User: Which surface of the target does the binder cover?

Target, a thioredoxin domain-containing protein from Actinomycetota: MAQSQTPEALAFKASTVDGAAFDAASLSGKPVVFWFWAPWCTVCRAESPDVAKVAAELKGKVTFIGIAGLGSVPDMQAFVFETGTGDFIHLADSDGSLWARFGVVAQPSFVFVTPSGQVQEFTGGLGADDLRTVATQLLVA

Starting minibinder: RNFRRYEFELYFEINGKEYSKPINFASIRDTFDASIAFRDDDGDWYEVIYRIKDGKLSDPYEVIKIR

Advisor: It covers the target's strand around F122 and T123, the loop running on to L126, and neighboring patches at Q107 and W40 to V43. All structures and outcomes here are model predictions, not experimental results. Each mutant carries substitutions in the template, the best binder so far.

User: Does the R1Q mutant bind more tightly than the starting design?

Advisor: No, predicted binding is essentially unchanged. Binder R1 has no stable contact to lose, and glutamine only grazes target Q120. The template stays.

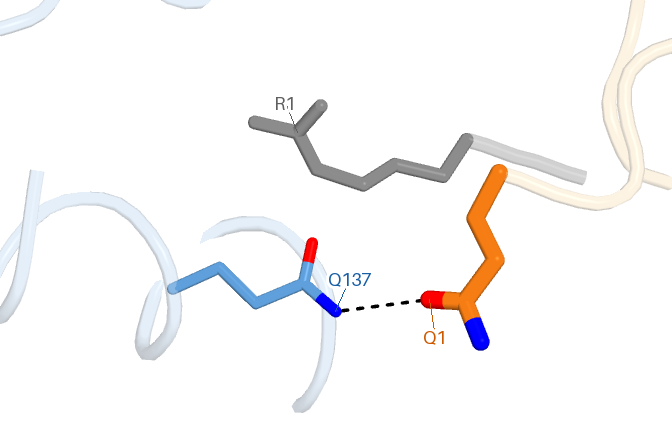
R1Q near target Q137, with the old side chain gray, the new one orange and target residues blue. These views use one predicted model apiece and draw its polar contacts as dashes; the text counts only contacts that most of the models share.

User: Is F25I good or bad for binding?

Advisor: Very good, by prediction, and it becomes the template. Both side chains rest against target T123, so the contacts don't explain the gain. Isoleucine, branched at its beta carbon, may suit this binder strand better.

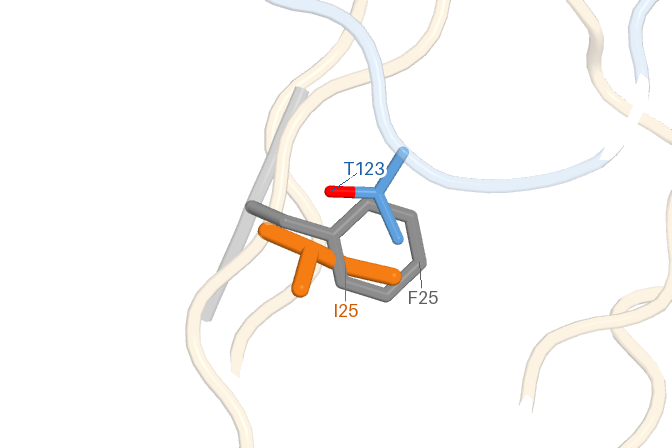
F25I beside target T123.

User: Tell me whether A26T gains or loses affinity.

Advisor: It gains predicted affinity and is carried forward. Threonine keeps alanine's backbone hydrogen bond with target T123 and adds packing against target F122, probably helping to secure the paired strands.

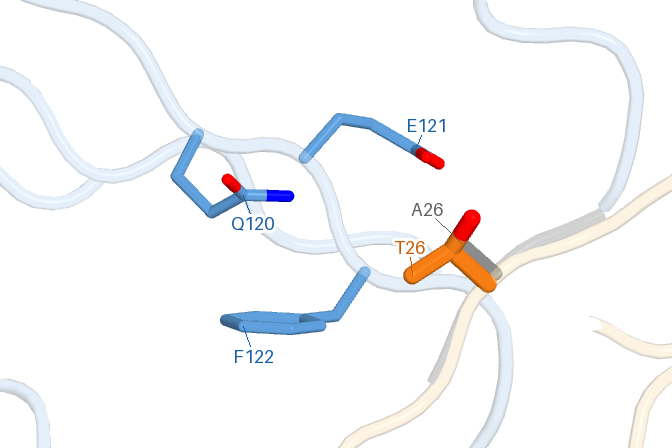
A26T with target Q120, E121 and F122.

User: Does T26M with D33Y bind more tightly than the template?

Advisor: No, modelled binding is weaker. Methionine keeps the backbone bond but loses threonine's contact with target F122, while tyrosine meets target V43 and G125 just as aspartate does. The lost packing is a plausible cause, though neither substitution is isolated.

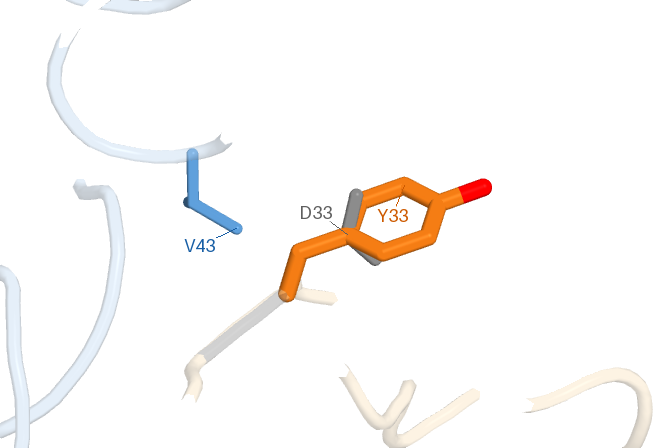
D33Y beside target V43.

User: Good or bad for binding: S35L with I49Y?

Advisor: Very bad, the prediction says. In the template, binder S35 hydrogen-bonds with target Q107, and binder I49 lies against target T42 and V43. The mutant has no reliable placement, so crowding by the larger side chains is only a guess.

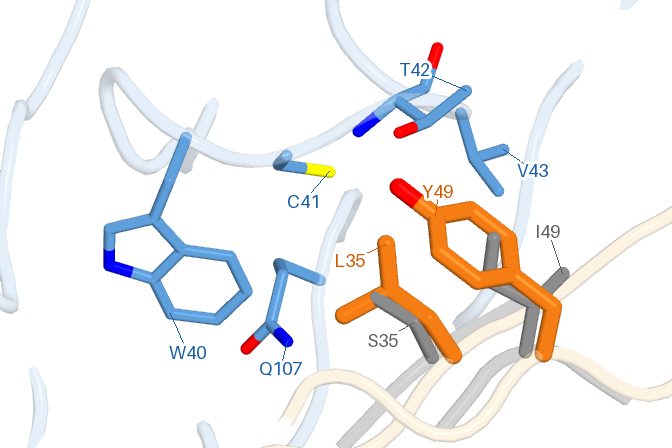
S35L and I49Y laid onto the template's pose, with target W40 to V43 and Q107.

User: Does combining R1Q, I23L and R39E gain or lose affinity?

Advisor: It gains computed affinity, and all three enter the template. Binder R1, which by now forms a salt bridge with target D130, gives way to a glutamine brushing target F122 and Q137. Positions 23 and 39 make no lasting contact before or after, but binder I36 newly meets target A106. The gain may be indirect, and no single substitution can claim it.

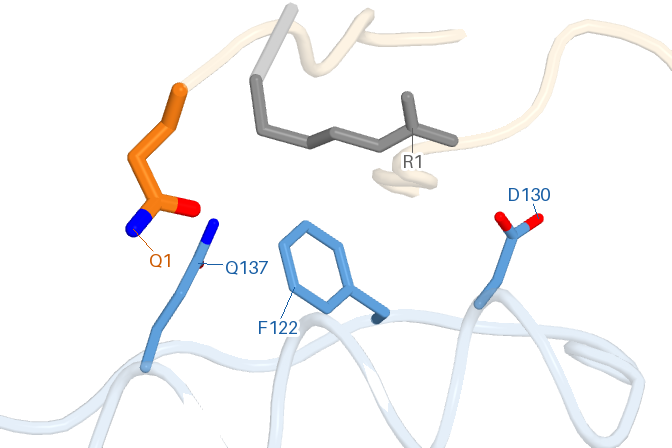
R1Q with target F122, D130 and Q137.

User: Is binding tighter with R29Q, A37V and I49K?

Advisor: No, it is predicted to be weaker. Glutamine trades arginine's salt bridge with target D130 for a hydrogen bond and drops the bond to target L126's backbone. Valine extends alanine's contact with target W40 to L70. Lysine hydrogen-bonds to target T42, where isoleucine packs, and lies against V43. Losing the charge pair may outweigh these additions.

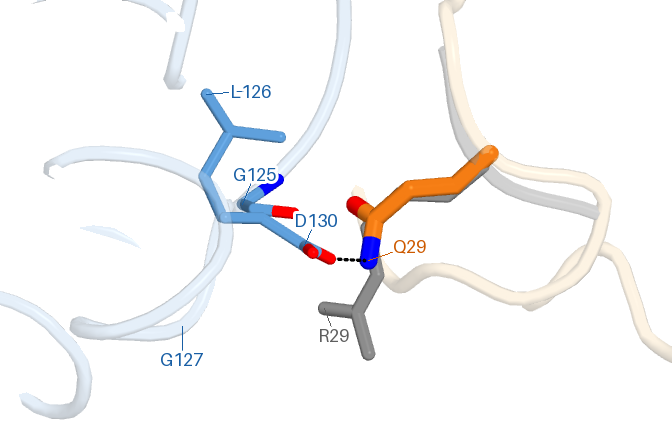
R29Q with target G125, L126, G127 and D130.

User: Are I28F and T31D together good or bad?

Advisor: Bad, in the model. Phenylalanine keeps isoleucine's contacts with target F122 and L126 and reaches D130 and V134, but binder T26 comes off F122. Position 31 has no regular partner either way. The ring may displace its neighbor, or the added negative charge may be unfavorable.

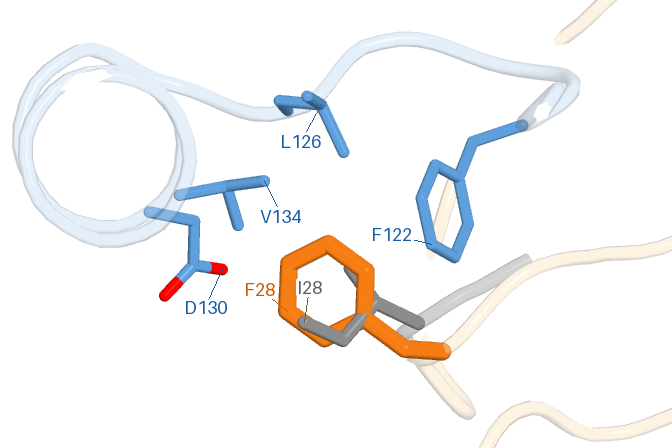
I28F among target F122, L126, D130 and V134.

User: Tell me whether Y50F with P60I gains or loses affinity.

Advisor: It gains predicted affinity, and both are kept. Tyrosine only skims target A106 and T123, whereas phenylalanine settles against A106, although binder S35 loses a hydrogen bond to target Q107's backbone. Removing the hydroxyl may suit this nonpolar spot. Position 60 stays off the interface, but replacing proline could help through the fold.

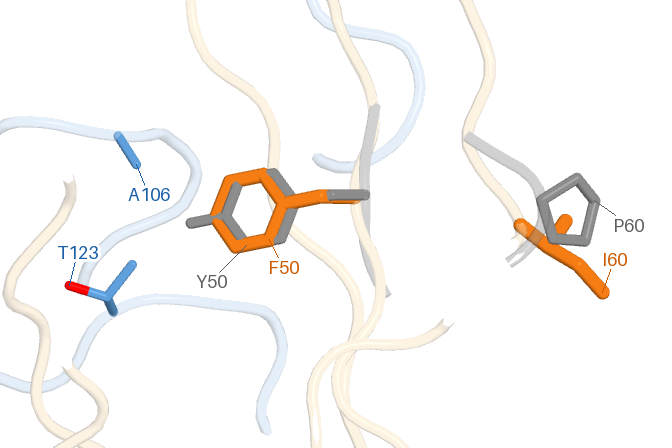
Y50F and P60I, with target A106 and T123.

User: Does the I28V, I36K, F50Y mutant bind more tightly?

Advisor: No, modelled binding is much weaker. Valine retains target F122 but falls short of L126 and D130. Lysine swaps packing on target A106 for a hydrogen bond to V105's backbone, and tyrosine also loosens from A106. Thinner hydrophobic packing at both sites is the likely cost.

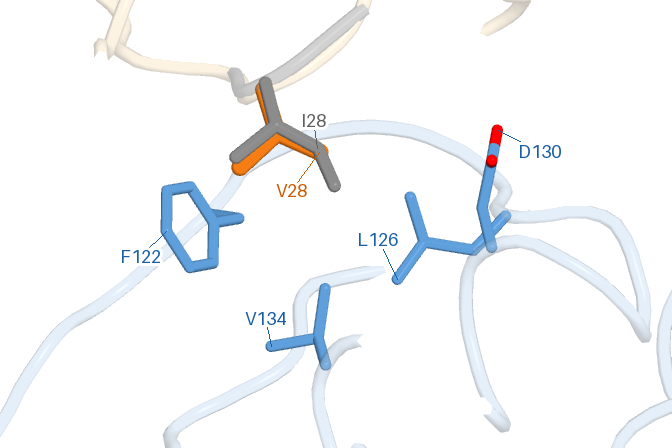
I28V with target F122, L126, D130 and V134.

User: Good or bad: N24Y with F32S?

Advisor: Predicted to be very bad. Tyrosine adds only a glancing contact with target V105. Binder F32 covers target T123 and G124, while serine instead hydrogen-bonds to G125's backbone; binder I28 and F50 also lose packing. Glycine leaves room for a ring, which serine probably cannot fill.

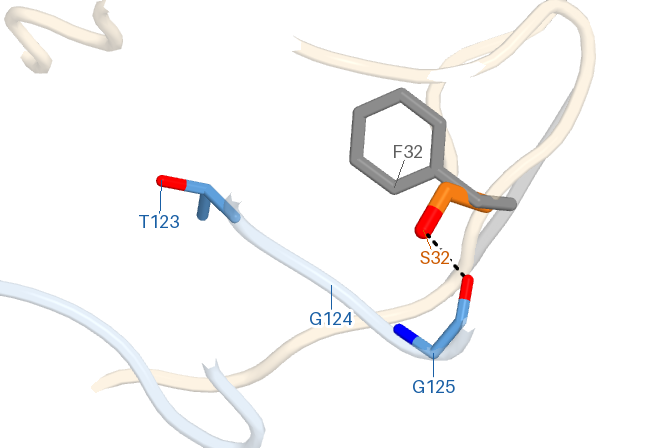
F32S beside target T123, G124 and G125.

User: Does E47M gain or lose affinity?

Advisor: It loses computed affinity. Glutamate lies along target W40, C41 and T42, hydrogen-bonding to T42's side chain and backbone. Methionine keeps W40 and C41 but cannot replace those bonds, which likely explains the loss. Binder F50 also leaves target A106.

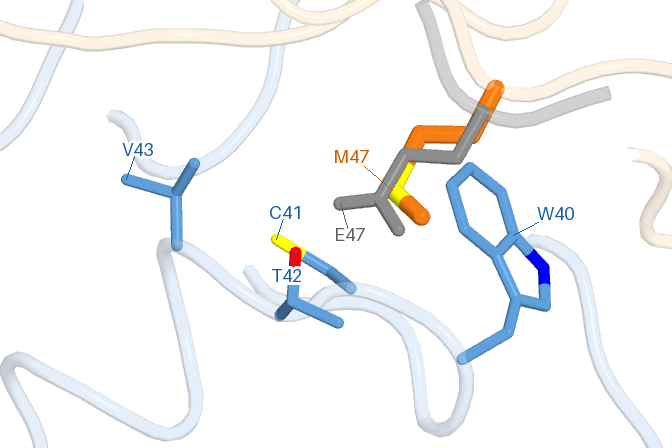
E47M with target W40, C41, T42 and V43.

User: Does S35L alone bind more tightly than the template?

Advisor: No, predicted binding is far weaker. Leucine keeps the backbone pairing with target Q107 and packs against C41, V43 and Q107, but serine's other hydrogen bonding disappears. Binder E47 and I49 lose contacts in the same patch, suggesting that leucine wedges it apart. This substitution could suffice to explain the earlier S35L, I49Y result.

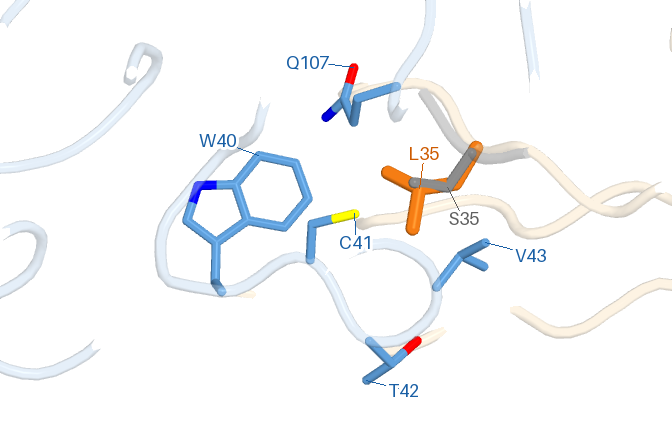
S35L with target W40 to V43 and Q107.

User: Are I28L, S35K and E47N good or bad together?

Advisor: Very bad, by prediction. They alter the binder residues facing target F122, Q107 and T42 at once, and no trustworthy pose emerges to show new contacts. Lysine may crowd serine's site as leucine seems to, but its share is unknown.

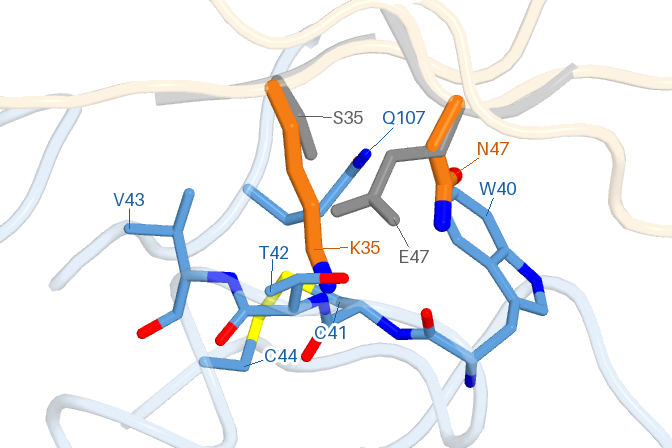
S35K and E47N laid onto the template's pose, with target W40 to C44 and Q107.

User: Tell me whether D33A gains or loses affinity.

Advisor: Neither; predicted affinity is about the same, so the template keeps D33. Alanine preserves both the contact with target V43 and the backbone bond with target G125, suggesting that the carboxylate contributes little.

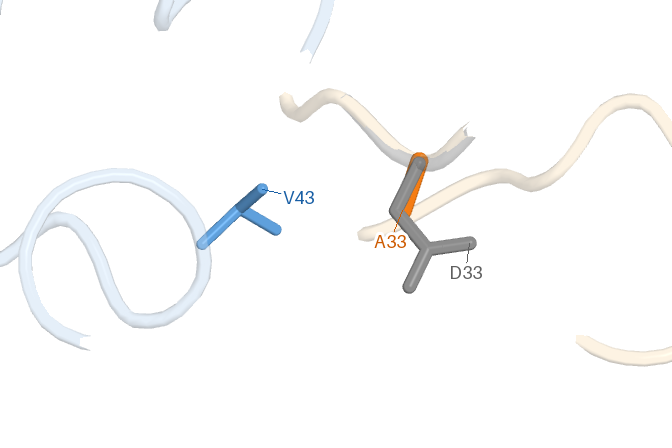
D33A beside target V43.

User: Does I36V bind more tightly?

Advisor: No, modelled binding hardly changes, and I36 stays. Valine still rests on target A106, so isoleucine's extra carbon appears dispensable.

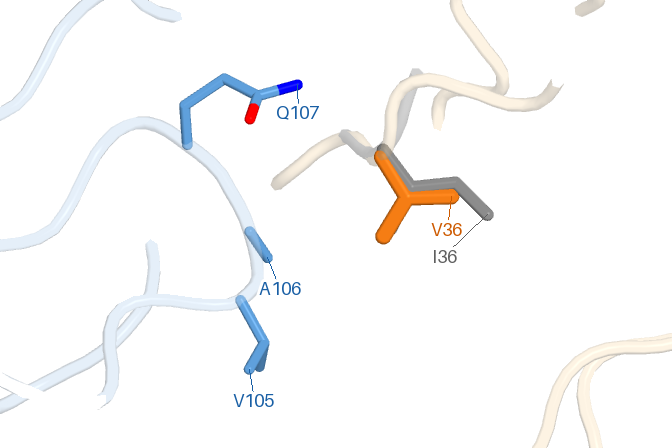
I36V with target V105, A106 and Q107.

User: Good or bad: T26E, S35P and I36V?

Advisor: Very bad in the prediction, and the binder sits differently. Position 26 moves from target F122 and T123 to the V43 and Q107 patch, position 35 moves from Q107 to E121 and T123, and position 36 leaves A106. Proline lacks a backbone NH and serine's hydroxyl, so it may undo the original pairing with Q107.

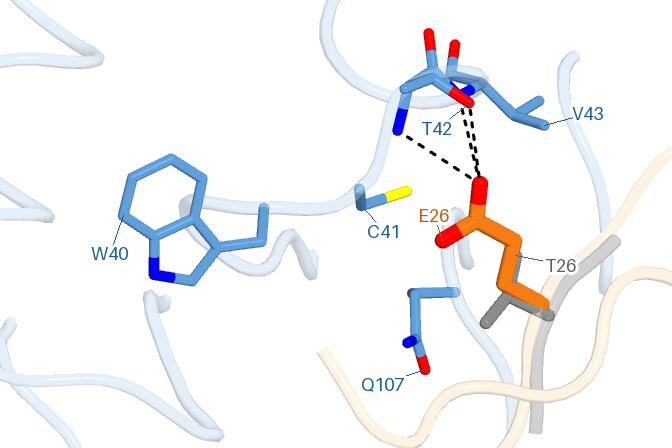
T26E with target W40 to V43 and Q107, the old binder laid onto the new pose.

User: Is affinity gained or lost with F3G, F32Y and I36T?

Advisor: Lost, as computed. Glycine gives up most of phenylalanine's contact with target Q120 and F122. Tyrosine keeps target G124 but not T123, and threonine exchanges packing on target A106 for a bond to V105's backbone. New hydrogen bonds elsewhere apparently fail to offset the lost packing.

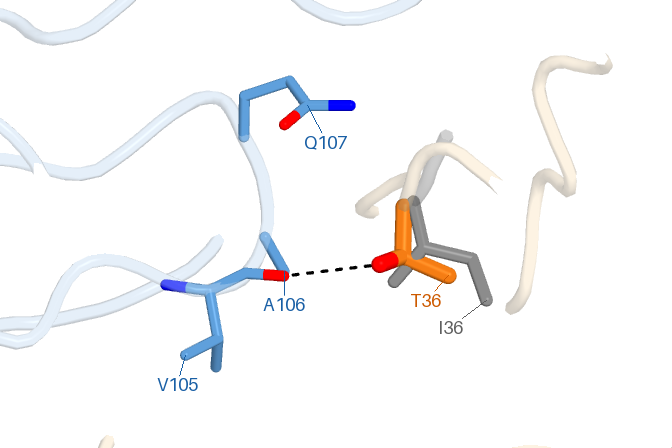
I36T with target V105, A106 and Q107.

User: Does A34N with E47M bind more tightly?

Advisor: No, predicted binding is weaker. Alanine touches its surroundings lightly, while asparagine bonds to the backbone of target Q107 and P108 and presses on T123. However, binder D33 loses its backbone bond with target G125, and methionine again forfeits target T42. E47M is unfavorable alone, so asparagine's own effect is unclear.

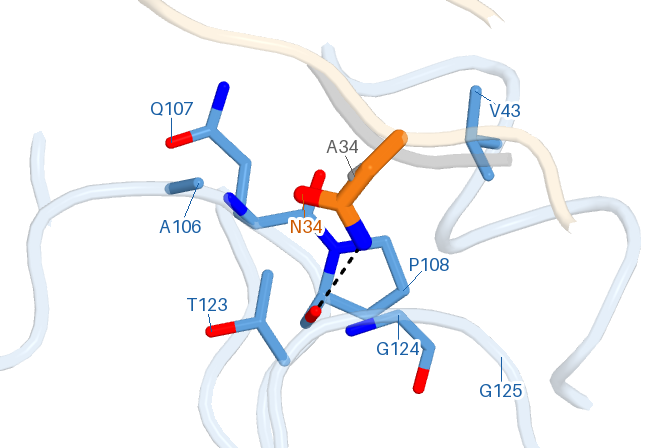
A34N amid target V43, Q107, P108 and T123 to G125.

User: Which design is best overall?

Advisor: The template carrying R1Q, I23L, F25I, A26T, R39E, Y50F and P60I. It has a confidently modelled interface and is predicted to bind far better than the start.

Final sequence: QNFRRYEFELYFEINGKEYSKPLNITSIRDTFDASIAFEDDDGDWYEVIFRIKDGKLSDIYEVIKIR

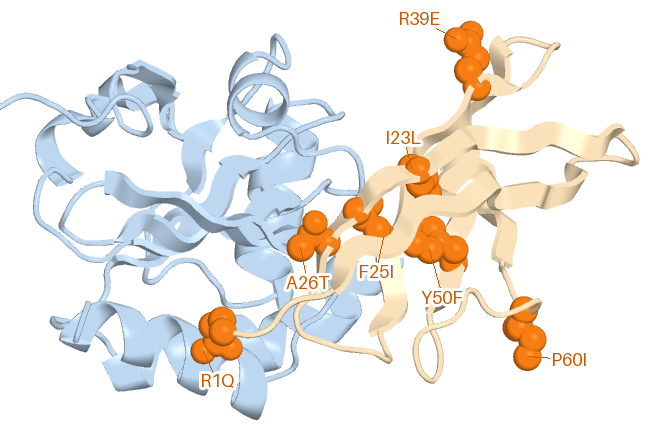
The final complex, with the target pale blue, the binder pale orange and side chains that differ from the start as orange spheres.

User: What does this target want from a binder?

Advisor: The predictions favor backbone pairing from binder positions 26, 33 and 35 to target T123, G125 and Q107, surrounded by well-fitted side chains. Single substitutions give the clearest evidence: isoleucine at 25 beside target T123, threonine at 26 against F122, a small polar serine at 35 for Q107, and glutamate at 47 to hydrogen-bond with T42.

Combined substitutions suggest, less firmly, keeping binder F3 and I28 on target F122, binder F32 over target G124, binder R29 paired with target D130, and binder I49 against target T42 and V43. They also favor nonpolar residues at binder 36 and 50 against target A106. There is some latitude, since valine serves at 36 and alanine at 33.

The predictions argue against bulk or proline at 35, removing the hydrogen bonding at 47, and trading hydrophobic packing for scattered polar contacts. Extra contacts are no guarantee of improvement, especially when neighboring residues lose theirs.